# Side-chain substitutions in a nanobody against a Bacteroidales helix-turn-helix protein

A surface that mixes hydrophobic side chains, exposed backbone and flexible charged groups asks a binder to cover the first while supplying partners for the others. This site, on a DNA-binding helix-turn-helix protein from Bacteroidales, posed that problem to a nanobody (VHH).

Target sequence: MNIKEQIQKRGFTVSQVAALMTNKNGGKGITQSSLSQIINGNPSLDKLKEIASIIGISVSELLQDETSNIIICPVCGAKLELNKKEE

Starting nanobody: QVQLVESGGGLVQAGGSLRLSCAASGFTGIIANSHWYRQAPGKEREWVAAIDNEDDKTHYADSVKGRFTISRDNAKNTVYLQMNSLKPEDTAVYYCNVLIEDYEGQLALYWGQGTQVTVSA

A model of the two together, with the target as the first chain:
Amino acid sequence: MNIKEQIQKRGFTVSQVAALMTNKNGGKGITQSSLSQIINGNPSLDKLKEIASIIGISVSELLQDETSNIIICPVCGAKLELNKKEE
Amino acid sequence: QVQLVESGGGLVQAGGSLRLSCAASGFTGIIANSHWYRQAPGKEREWVAAIDNEDDKTHYADSVKGRFTISRDNAKNTVYLQMNSLKPEDTAVYYCNVLIEDYEGQLALYWGQGTQVTVSA
């Protein structure tokens, strides 16, 4: 789960997303450090839905690792990046 | 009331080019960030490109890098998407999305209505 990467990949900052999220009192905006703690921890489904809605993607996209260019080495278990002609 | 007007879509042959525009009006303040998204039939909405209007930093999805260019004209509150070397898989409704900061520092996101792009083989 790489929520910060998904935010930044779409040209948002963590600060901008935090300013658009709902605080505990029902008002608009939480601190950047609060959102960073949520992102680096285990965010609830409600928080995931909120972040995904702000940056215009689905929750499934928000939780996605990028994709077909990453494989797991069957020998060593390391993540490998296929950015080029690895074929 | 904020209005986003997208234009420039249409039908084009593969290998062709189109330039999309999204003009924003009806607000006070500035456009902080601008984005393009697209949604092909039967698929989820896909992010395409973004521009940070303070430092002109641009971001692109891997599927469009080298072919599409996002740009802006702050005097007109307009964001553009120049689409070159178009492929049939680029067929989608393209949406602009803008983050507006008002003079009180409040941020809000707005979506356009979408413009159809159809790329024939």
């Amino acid at each position: 789960m790489n929520i910060k990467e998904q935010i930044q990949k779409r040209g948002f900052t963590v600060s901008q997303v935090a300013a658009l999220m709902t605080n505990k009192n029902g008002g608009k905006g939480i601190t950047q450090s609060s959102l960073s703690q949520i992102i680096n921890g285990n965010p609830s489904l409600d928080k995931l839905k909120e972040i995904a809605s702000i940056i215009g993607i689905s929750v499934s996209e928000l939780l996605q690792d990028e994709t077909s260019n990453i494989i797991i080495c069957p020998v060593c278990g390391a993540k490998l990046e296929l950015n080029k002609k690895e074929e | 009331q904020v209005q986003l007007v997208e234009s420039g879509g249409g039908l084009v042959q593969a290998g062709g080019s189109l330039r999309l525009s999204c003009a924003a009006s009806g607000f006070t303040g500035i456009i902080a960030n601008s984005h393009w998204y697209r949604q092909a039939p039967g698929k989820e909405r896909e992010w395409v490109a973004a521009i940070d209007n303070e430092d002109d930093k641009t971001h692109y999805a891997d599927s469009v890098k080298g072919r599409f260019t996002i740009s802006r004209d702050n005097a007109k509150n307009t964001v553009y998407l120049q689409m070159n070397s178009l492929k049939p898989e680029d067929t989608a409704v393209y949406y602009c999305n803008v983050l507006i900061e008002d003079y009180e520092g409040q941020l809000a996101l707005y979506w356009g209505q979408g413009t159809q792009v159809t790329v024939s083989a």

Every structure and binding change described here was a computational prediction, never an experimental observation. Residues were numbered sequentially along each chain, without an antibody numbering scheme.

Initially, binder Leu99, Leu107 and Leu109 of CDR3 covered a patch formed by target Phe12, Gln16, Leu20 and Ile54. Binder Asn33 hydrogen-bonded to target Gln16 and the Gly11 backbone, while framework Trp47 rested on target Arg10. Each mutant was built from, and compared with, the best design so far, termed the incumbent.

## p.His59Tyr

Tyrosine at CDR2 position 59 was expected to help binding, and the mutant became the incumbent. Histidine had packed against target Gly11 alone, whereas tyrosine also reached Lys9. The larger ring probably covered more of this helix end, where glycine leaves the backbone accessible.

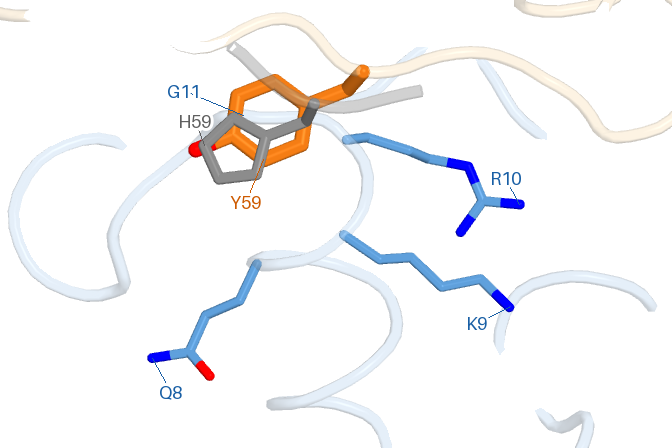
Binder p.His59Tyr near target Lys9 and Gly11, with the old side chain gray, the new one orange and target residues blue. Each close-up shows one of several predicted models, with close polar atoms joined by dashes; only those that persist from model to model count as bonds in the text.

## p.His35Tyr

The same exchange in CDR1 was also expected to help and was retained. Tyr35 kept histidine's packing against target Phe12 and added a hydrogen bond to the Gly11 backbone, while binder Trp47 gained one to the target's Arg10 backbone. Tyrosine plausibly suited this loop by combining an aromatic face with a polar tip.

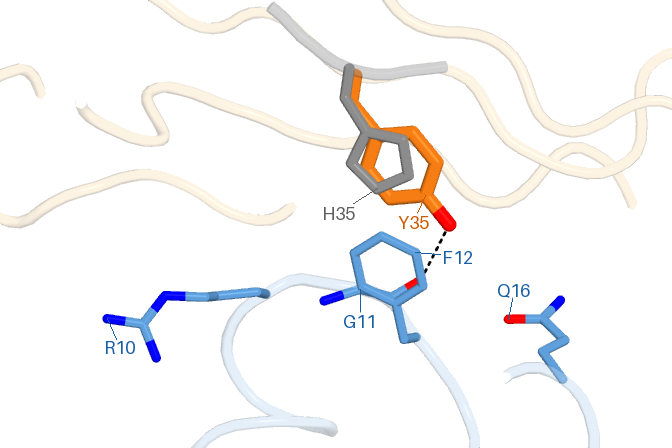
Binder p.His35Tyr beside target Arg10, Gly11 and Phe12.

## p.Ala50Thr + p.Gln106Glu + p.Ala108Ser

These three substitutions were expected to hurt severely, and no reliable complex was modelled. Previously, CDR2 Ala50 had grazed target Arg10 and Gly11, CDR3 Ala108 had grazed Leu20 and Lys28, and Gln106 had lacked a stable contact. This mutant alone could not separate their effects.

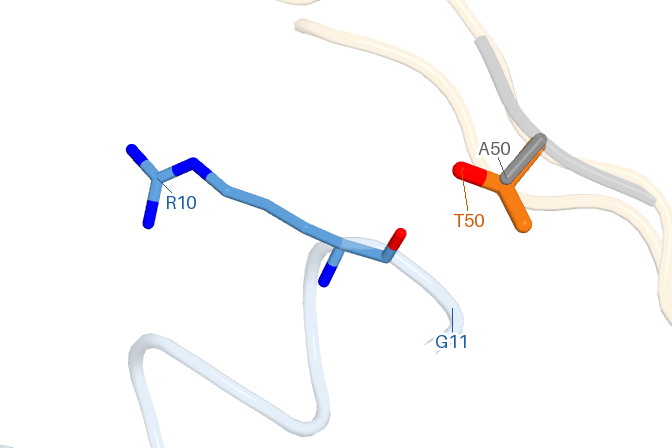
Binder p.Ala50Thr, overlaid on the earlier pose, near target Arg10 and Gly11.

## p.Ile30Ser + p.Ala50Thr + p.Ala108Ser

This combination was likewise expected to hurt badly, leaving the binding geometry uncertain. CDR1 Ile30 had made no lasting target contact, so suspicion fell on the two enlarged alanines shared with the preceding mutant.

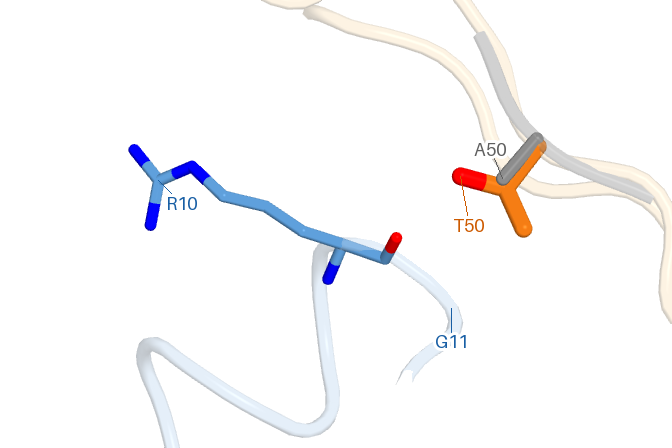
Binder p.Ala50Thr near target Arg10 and Gly11, superimposed on the earlier pose.

## p.Ala50Thr

Threonine alone was expected to hurt greatly, again without a dependable pose. It was therefore sufficient to account for both preceding losses. Alanine's light contact with target Arg10 and Gly11 may have reflected a gap too narrow for a branched side chain.

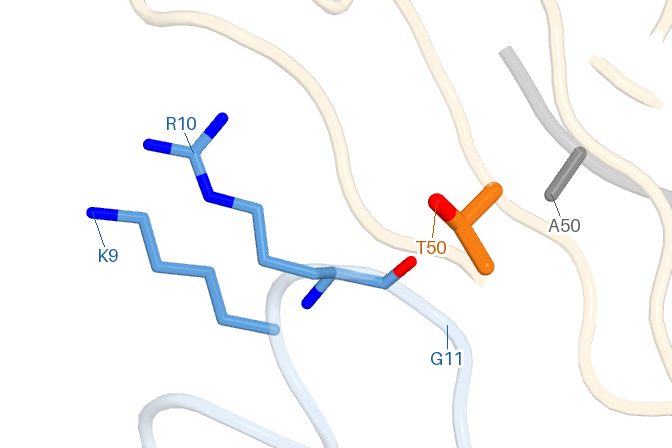
Binder p.Ala50Thr facing target Lys9, Arg10 and Gly11.

## p.Ala50Val

A similarly heavy loss was expected with valine, which gave no credible docking. Valine resembles threonine in shape but lacks its hydroxyl, so bulk near target Arg10 and Gly11 was a likelier cause than polarity.

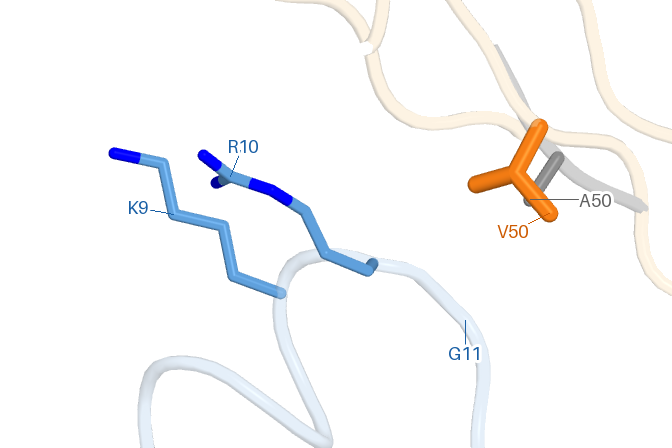
Binder p.Ala50Val facing target Lys9, Arg10 and Gly11.

## p.Ala50Met + p.Leu107Val + p.Ala108Pro

Together these were expected to hurt markedly, and the complex was unresolved. Binder Leu107 had packed against target Gln16, Ala19 and Leu20, with a backbone hydrogen bond to Lys28. Valine shortened it, proline constrained the neighbouring backbone and methionine enlarged position 50; any could have contributed.

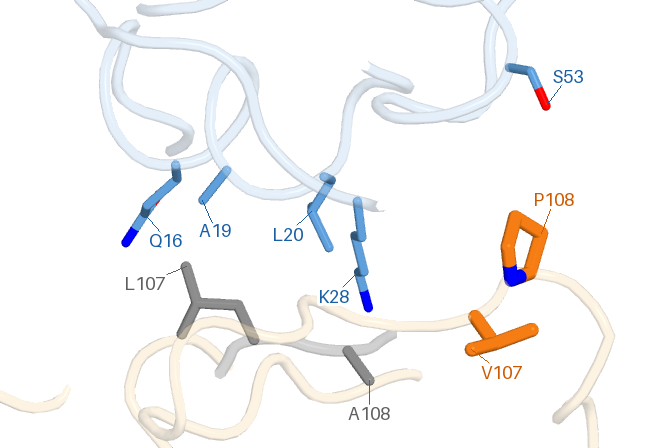
Binder p.Leu107Val and p.Ala108Pro, overlaid on the earlier pose, near target Gln16, Ala19, Leu20 and Lys28.

## p.Tyr35Phe + p.Tyr59Ile + p.Leu99Pro

The model expected this trio to hurt greatly and could not place the nanobody reliably. It removed the Tyr35 hydroxyl, the Tyr59 ring over target Gly11, and the leucine resting on target Gln16 and Leu20, so no single cause could be assigned.

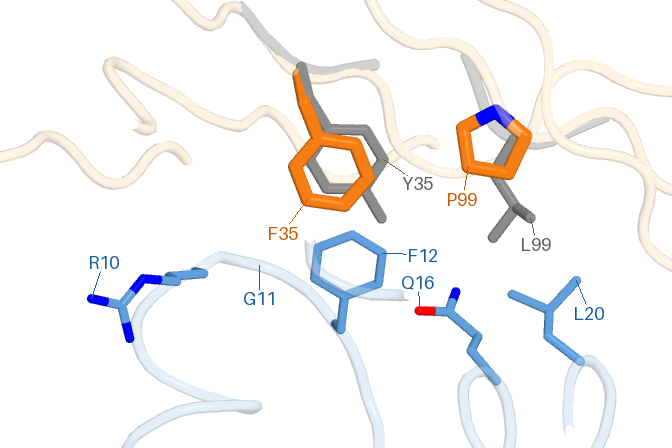
Binder p.Tyr35Phe and p.Leu99Pro on the earlier pose, near target Gly11, Phe12, Gln16 and Leu20.

## p.Tyr35Asn + p.Tyr59Glu + p.Leu99Asn

Polar replacements at the same positions were also expected to hurt severely, yielding no trustworthy interface. Collectively they probably removed too much of the nonpolar surface that had covered target Gly11, Phe12 and Leu20.

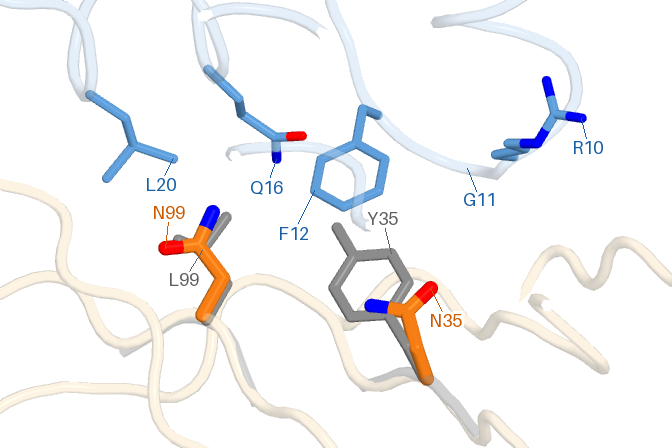
Binder p.Tyr35Asn and p.Leu99Asn on the earlier pose, near target Gly11, Phe12, Gln16 and Leu20.

## p.Leu107Trp

Tryptophan at CDR3 position 107 was expected to hurt substantially, and no convincing pose emerged. Leucine had lain against the target helix at Gln16, Ala19 and Leu20, where a broad, rigid indole may not have fitted.

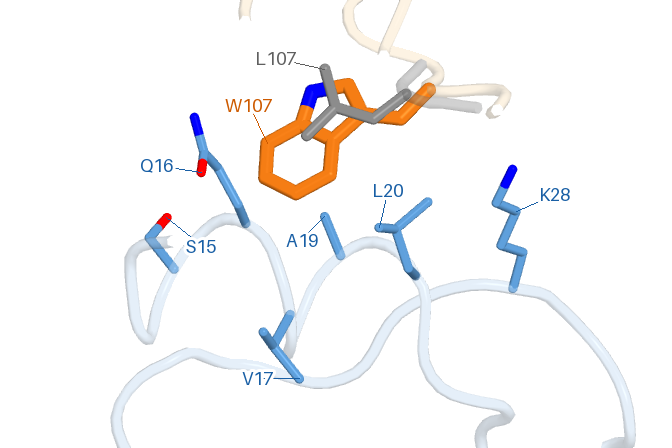
Binder p.Leu107Trp, superimposed on the earlier pose, near target Gln16, Ala19, Leu20 and Lys28.

## p.Leu99Val

Even this conservative substitution was expected to hurt badly, leaving the docking uncertain. Shorter and branched nearer the backbone, valine perhaps could not reach target Gln16 and Leu20 as leucine had.

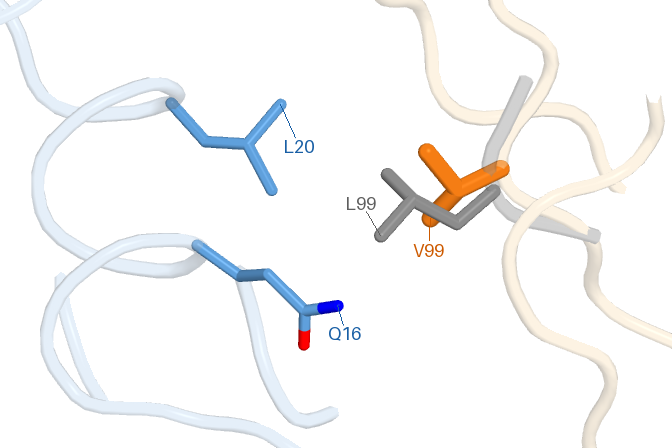
Binder p.Leu99Val, overlaid on the earlier pose, beside target Gln16 and Leu20.

## p.Tyr35His + p.Tyr59Asp + p.Leu109Phe

A large loss was expected for this mutant, which lacked a reliable complex. It surrendered both favorable tyrosines and enlarged binder Leu109, previously seated against target Phe12, Leu20 and Ile54. Their individual costs remained unresolved.

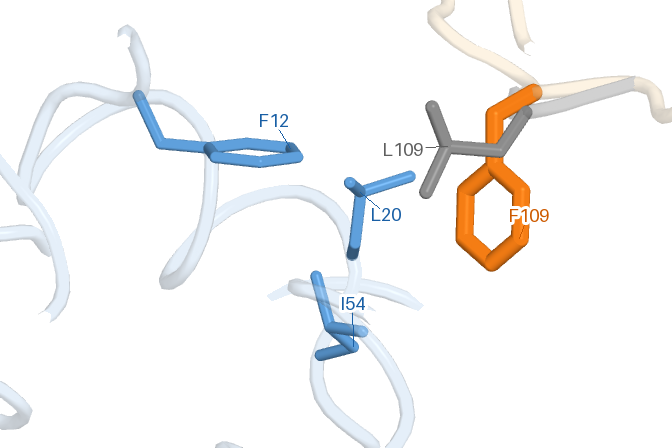
Binder p.Leu109Phe on the earlier pose, among target Phe12, Leu20 and Ile54.

## p.Ala50Gly

Glycine was expected to make little difference, so the incumbent stood. Position 50 lost its slight contact with target Arg10 and Gly11, while binder Tyr59 gained packing against Arg10. Tolerance of glycine, but not threonine or valine, suggested that this position chiefly needed to stay small.

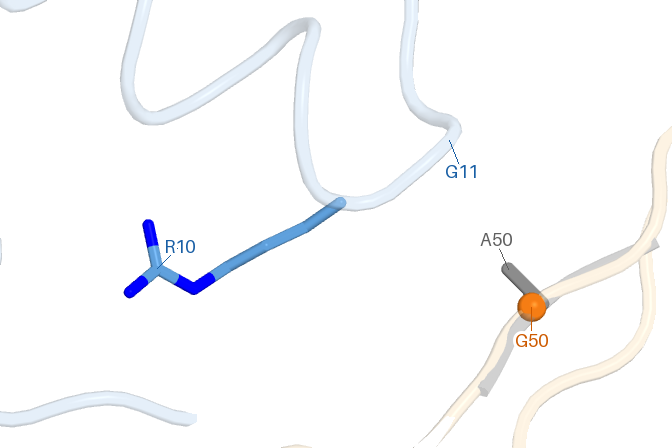
Binder p.Ala50Gly beside target Arg10 and Gly11.

## p.Tyr35His + p.Asn53Asp + p.Tyr59His

This set was expected to hurt greatly and produced no dependable geometry. Restoring both histidines gave up the tyrosines' gains around target Gly11. However, the starting design had docked with those histidines, and CDR2 Asn53 had no stable target contact, so contacts did not fully explain the loss.

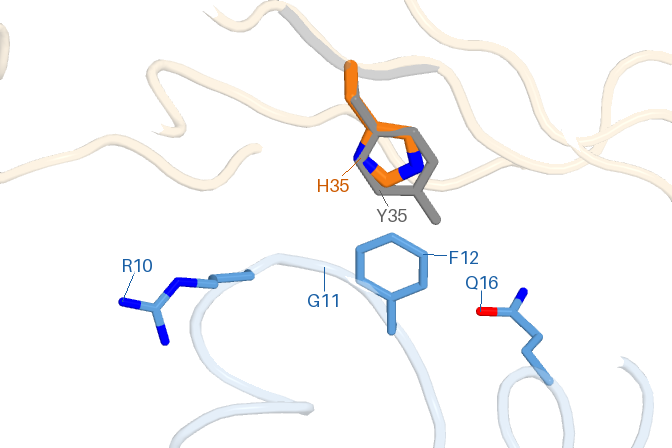
Binder p.Tyr35His, overlaid on the earlier pose, near target Arg10, Gly11 and Phe12.

## p.Asn33Leu + p.Tyr35Leu + p.Leu107Thr

Severe harm was expected from these substitutions, with no credible pose. Leucine side chains could not reproduce the hydrogen bonds from Asn33 and Tyr35 to target Gly11, or from Asn33 to Gln16. Threonine also offered target Ala19 and Leu20 less nonpolar surface, although none of these effects was isolated.

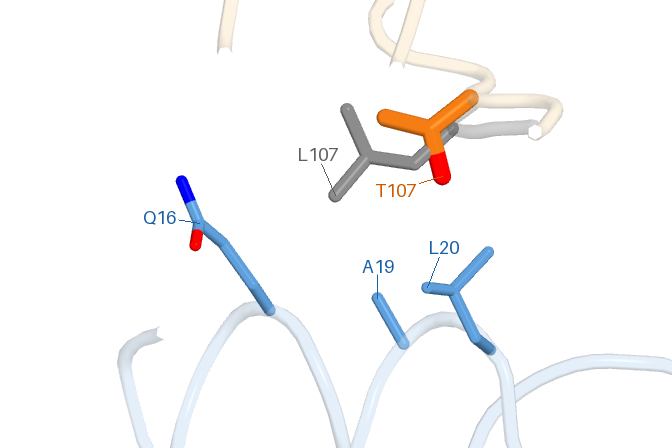
Binder p.Leu107Thr on the earlier pose, beside target Gln16, Ala19 and Leu20.

## p.Ala32Ile + p.Asp52Asn + p.Gln106Glu + p.Ala108Ser

These four substitutions were expected to help, and all entered the incumbent. Where glutamine had made no steady contact, Glu106 packed against target Lys28 and formed a salt bridge with it. Ser108 turned alanine's glancing contact into a hydrogen bond to the same lysine. CDR1 Ile32 newly brushed target Gln16, while CDR2 position 52 remained unengaged.

Pairing the lysine with an acid and a hydroxyl plausibly drove the gain, although no substitution was tested alone. Both had appeared earlier alongside Thr50, which may have masked any benefit. Binder Tyr35 lost its hydrogen bond to target Gly11, suggesting that this bond was dispensable.

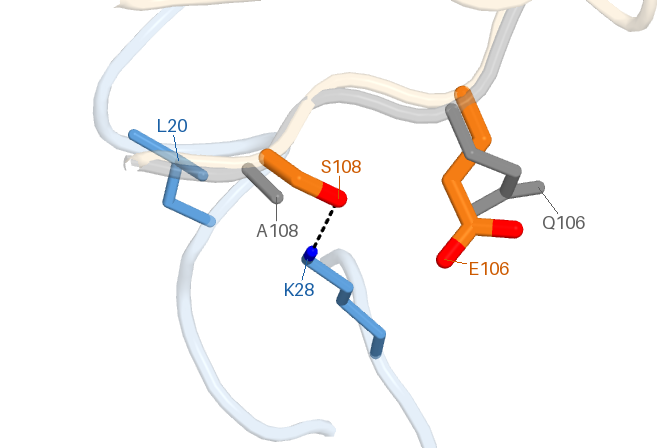
Binder p.Gln106Glu and p.Ala108Ser near target Leu20 and Lys28.

## p.Tyr35Leu + p.Tyr59Trp + p.Leu107Ile

Although they preserved hydrophobic character, these substitutions were expected to hurt heavily, and the pose became unreliable. The original side chains had packed against target Phe12, Gly11, and Gln16 with Ala19, respectively. Shape probably mattered, but the responsible position was unclear.

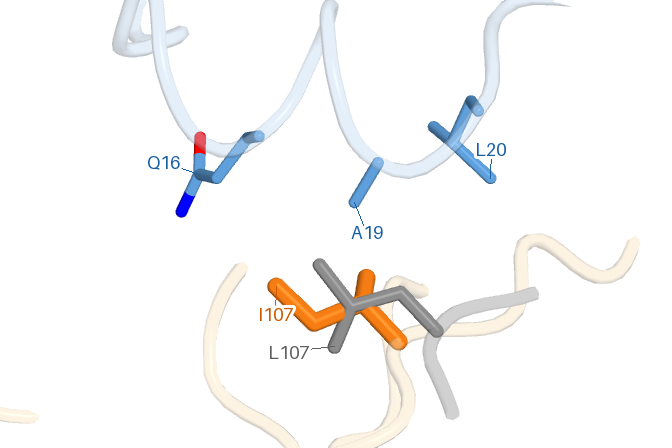
Binder p.Leu107Ile beside target Gln16, Ala19 and Leu20.

## p.Leu109Phe

On its own, phenylalanine was expected to hurt greatly, leaving no well-defined complex. The incumbent's leucine had packed against target Leu20 and Ile54, and an aromatic ring was perhaps too large or flat for that space.

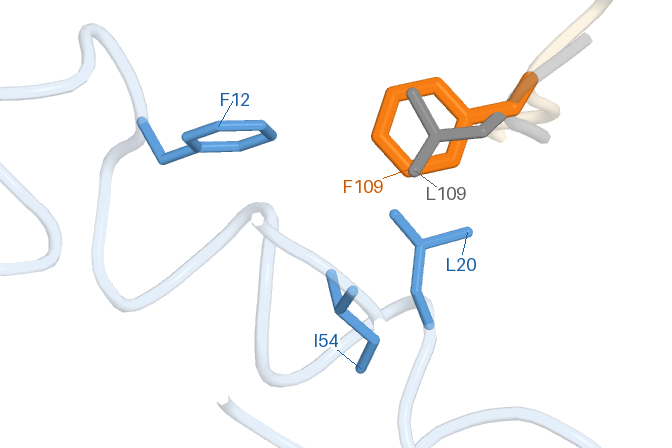
Binder p.Leu109Phe among target Phe12, Leu20 and Ile54.

## p.Ile30Ser + p.Asp56Gly + p.Glu101Arg

This combination, spanning all three CDRs, was expected to help and became the incumbent. None of these positions contacted the target steadily before or after, so contacts offered no explanation. Altered loop conformation or the more positive net charge remained possibilities.

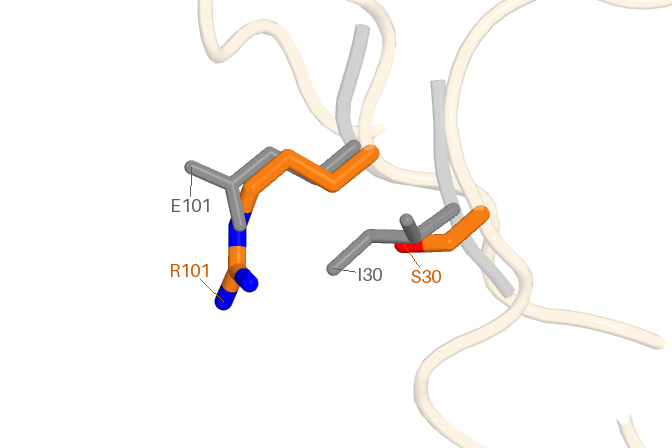
Binder p.Ile30Ser and p.Glu101Arg, with no target residue close enough to be drawn.

## The resulting design and the demands of the site

That last mutant was the best overall, with a confidently modelled interface and far better predicted binding than the start. It carried p.Ile30Ser + p.Ala32Ile + p.His35Tyr + p.Asp52Asn + p.Asp56Gly + p.His59Tyr + p.Glu101Arg + p.Gln106Glu + p.Ala108Ser.

Final nanobody: QVQLVESGGGLVQAGGSLRLSCAASGFTGSIINSYWYRQAPGKEREWVAAINNEDGKTYYADSVKGRFTISRDNAKNTVYLQMNSLKPEDTAVYYCNVLIRDYEGELSLYWGQGTQVTVSA

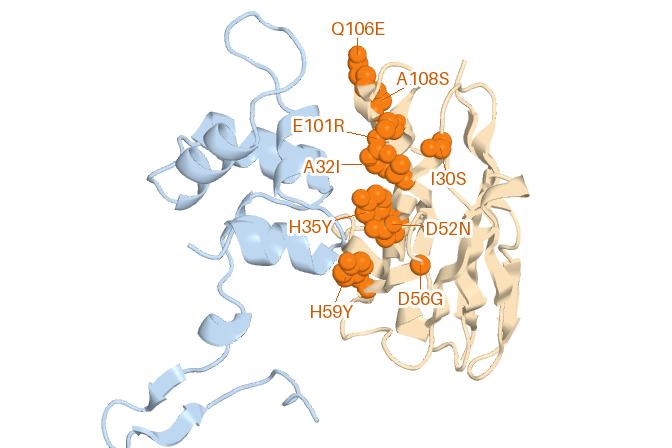
The final complex, with the target pale blue, the binder pale orange and side chains differing from the start as orange spheres.

The predictions favored leucines at binder positions 99, 107 and 109, covering target Gln16, Ala19, Leu20 and Ile54, and tyrosines at 35 and 59, against target Phe12 and Gly11. Binder Asn33, Tyr37 and Trp47 supplied hydrogen bonds to the target backbone at Gly11, Ile55 and Arg10, respectively, although none was varied alone. Target Lys28 appeared to suit an acid at binder position 106 and a small hydroxyl at 108, with the caveat that these were gained as part of a group.

The predictions disfavored anything larger than alanine at binder position 50, shortening Leu99 to valine, and aromatic replacements for Leu107 or Leu109. Overall, they favored a closely fitted core of leucines and tyrosines, with polar partners for the target's exposed backbone and Lys28.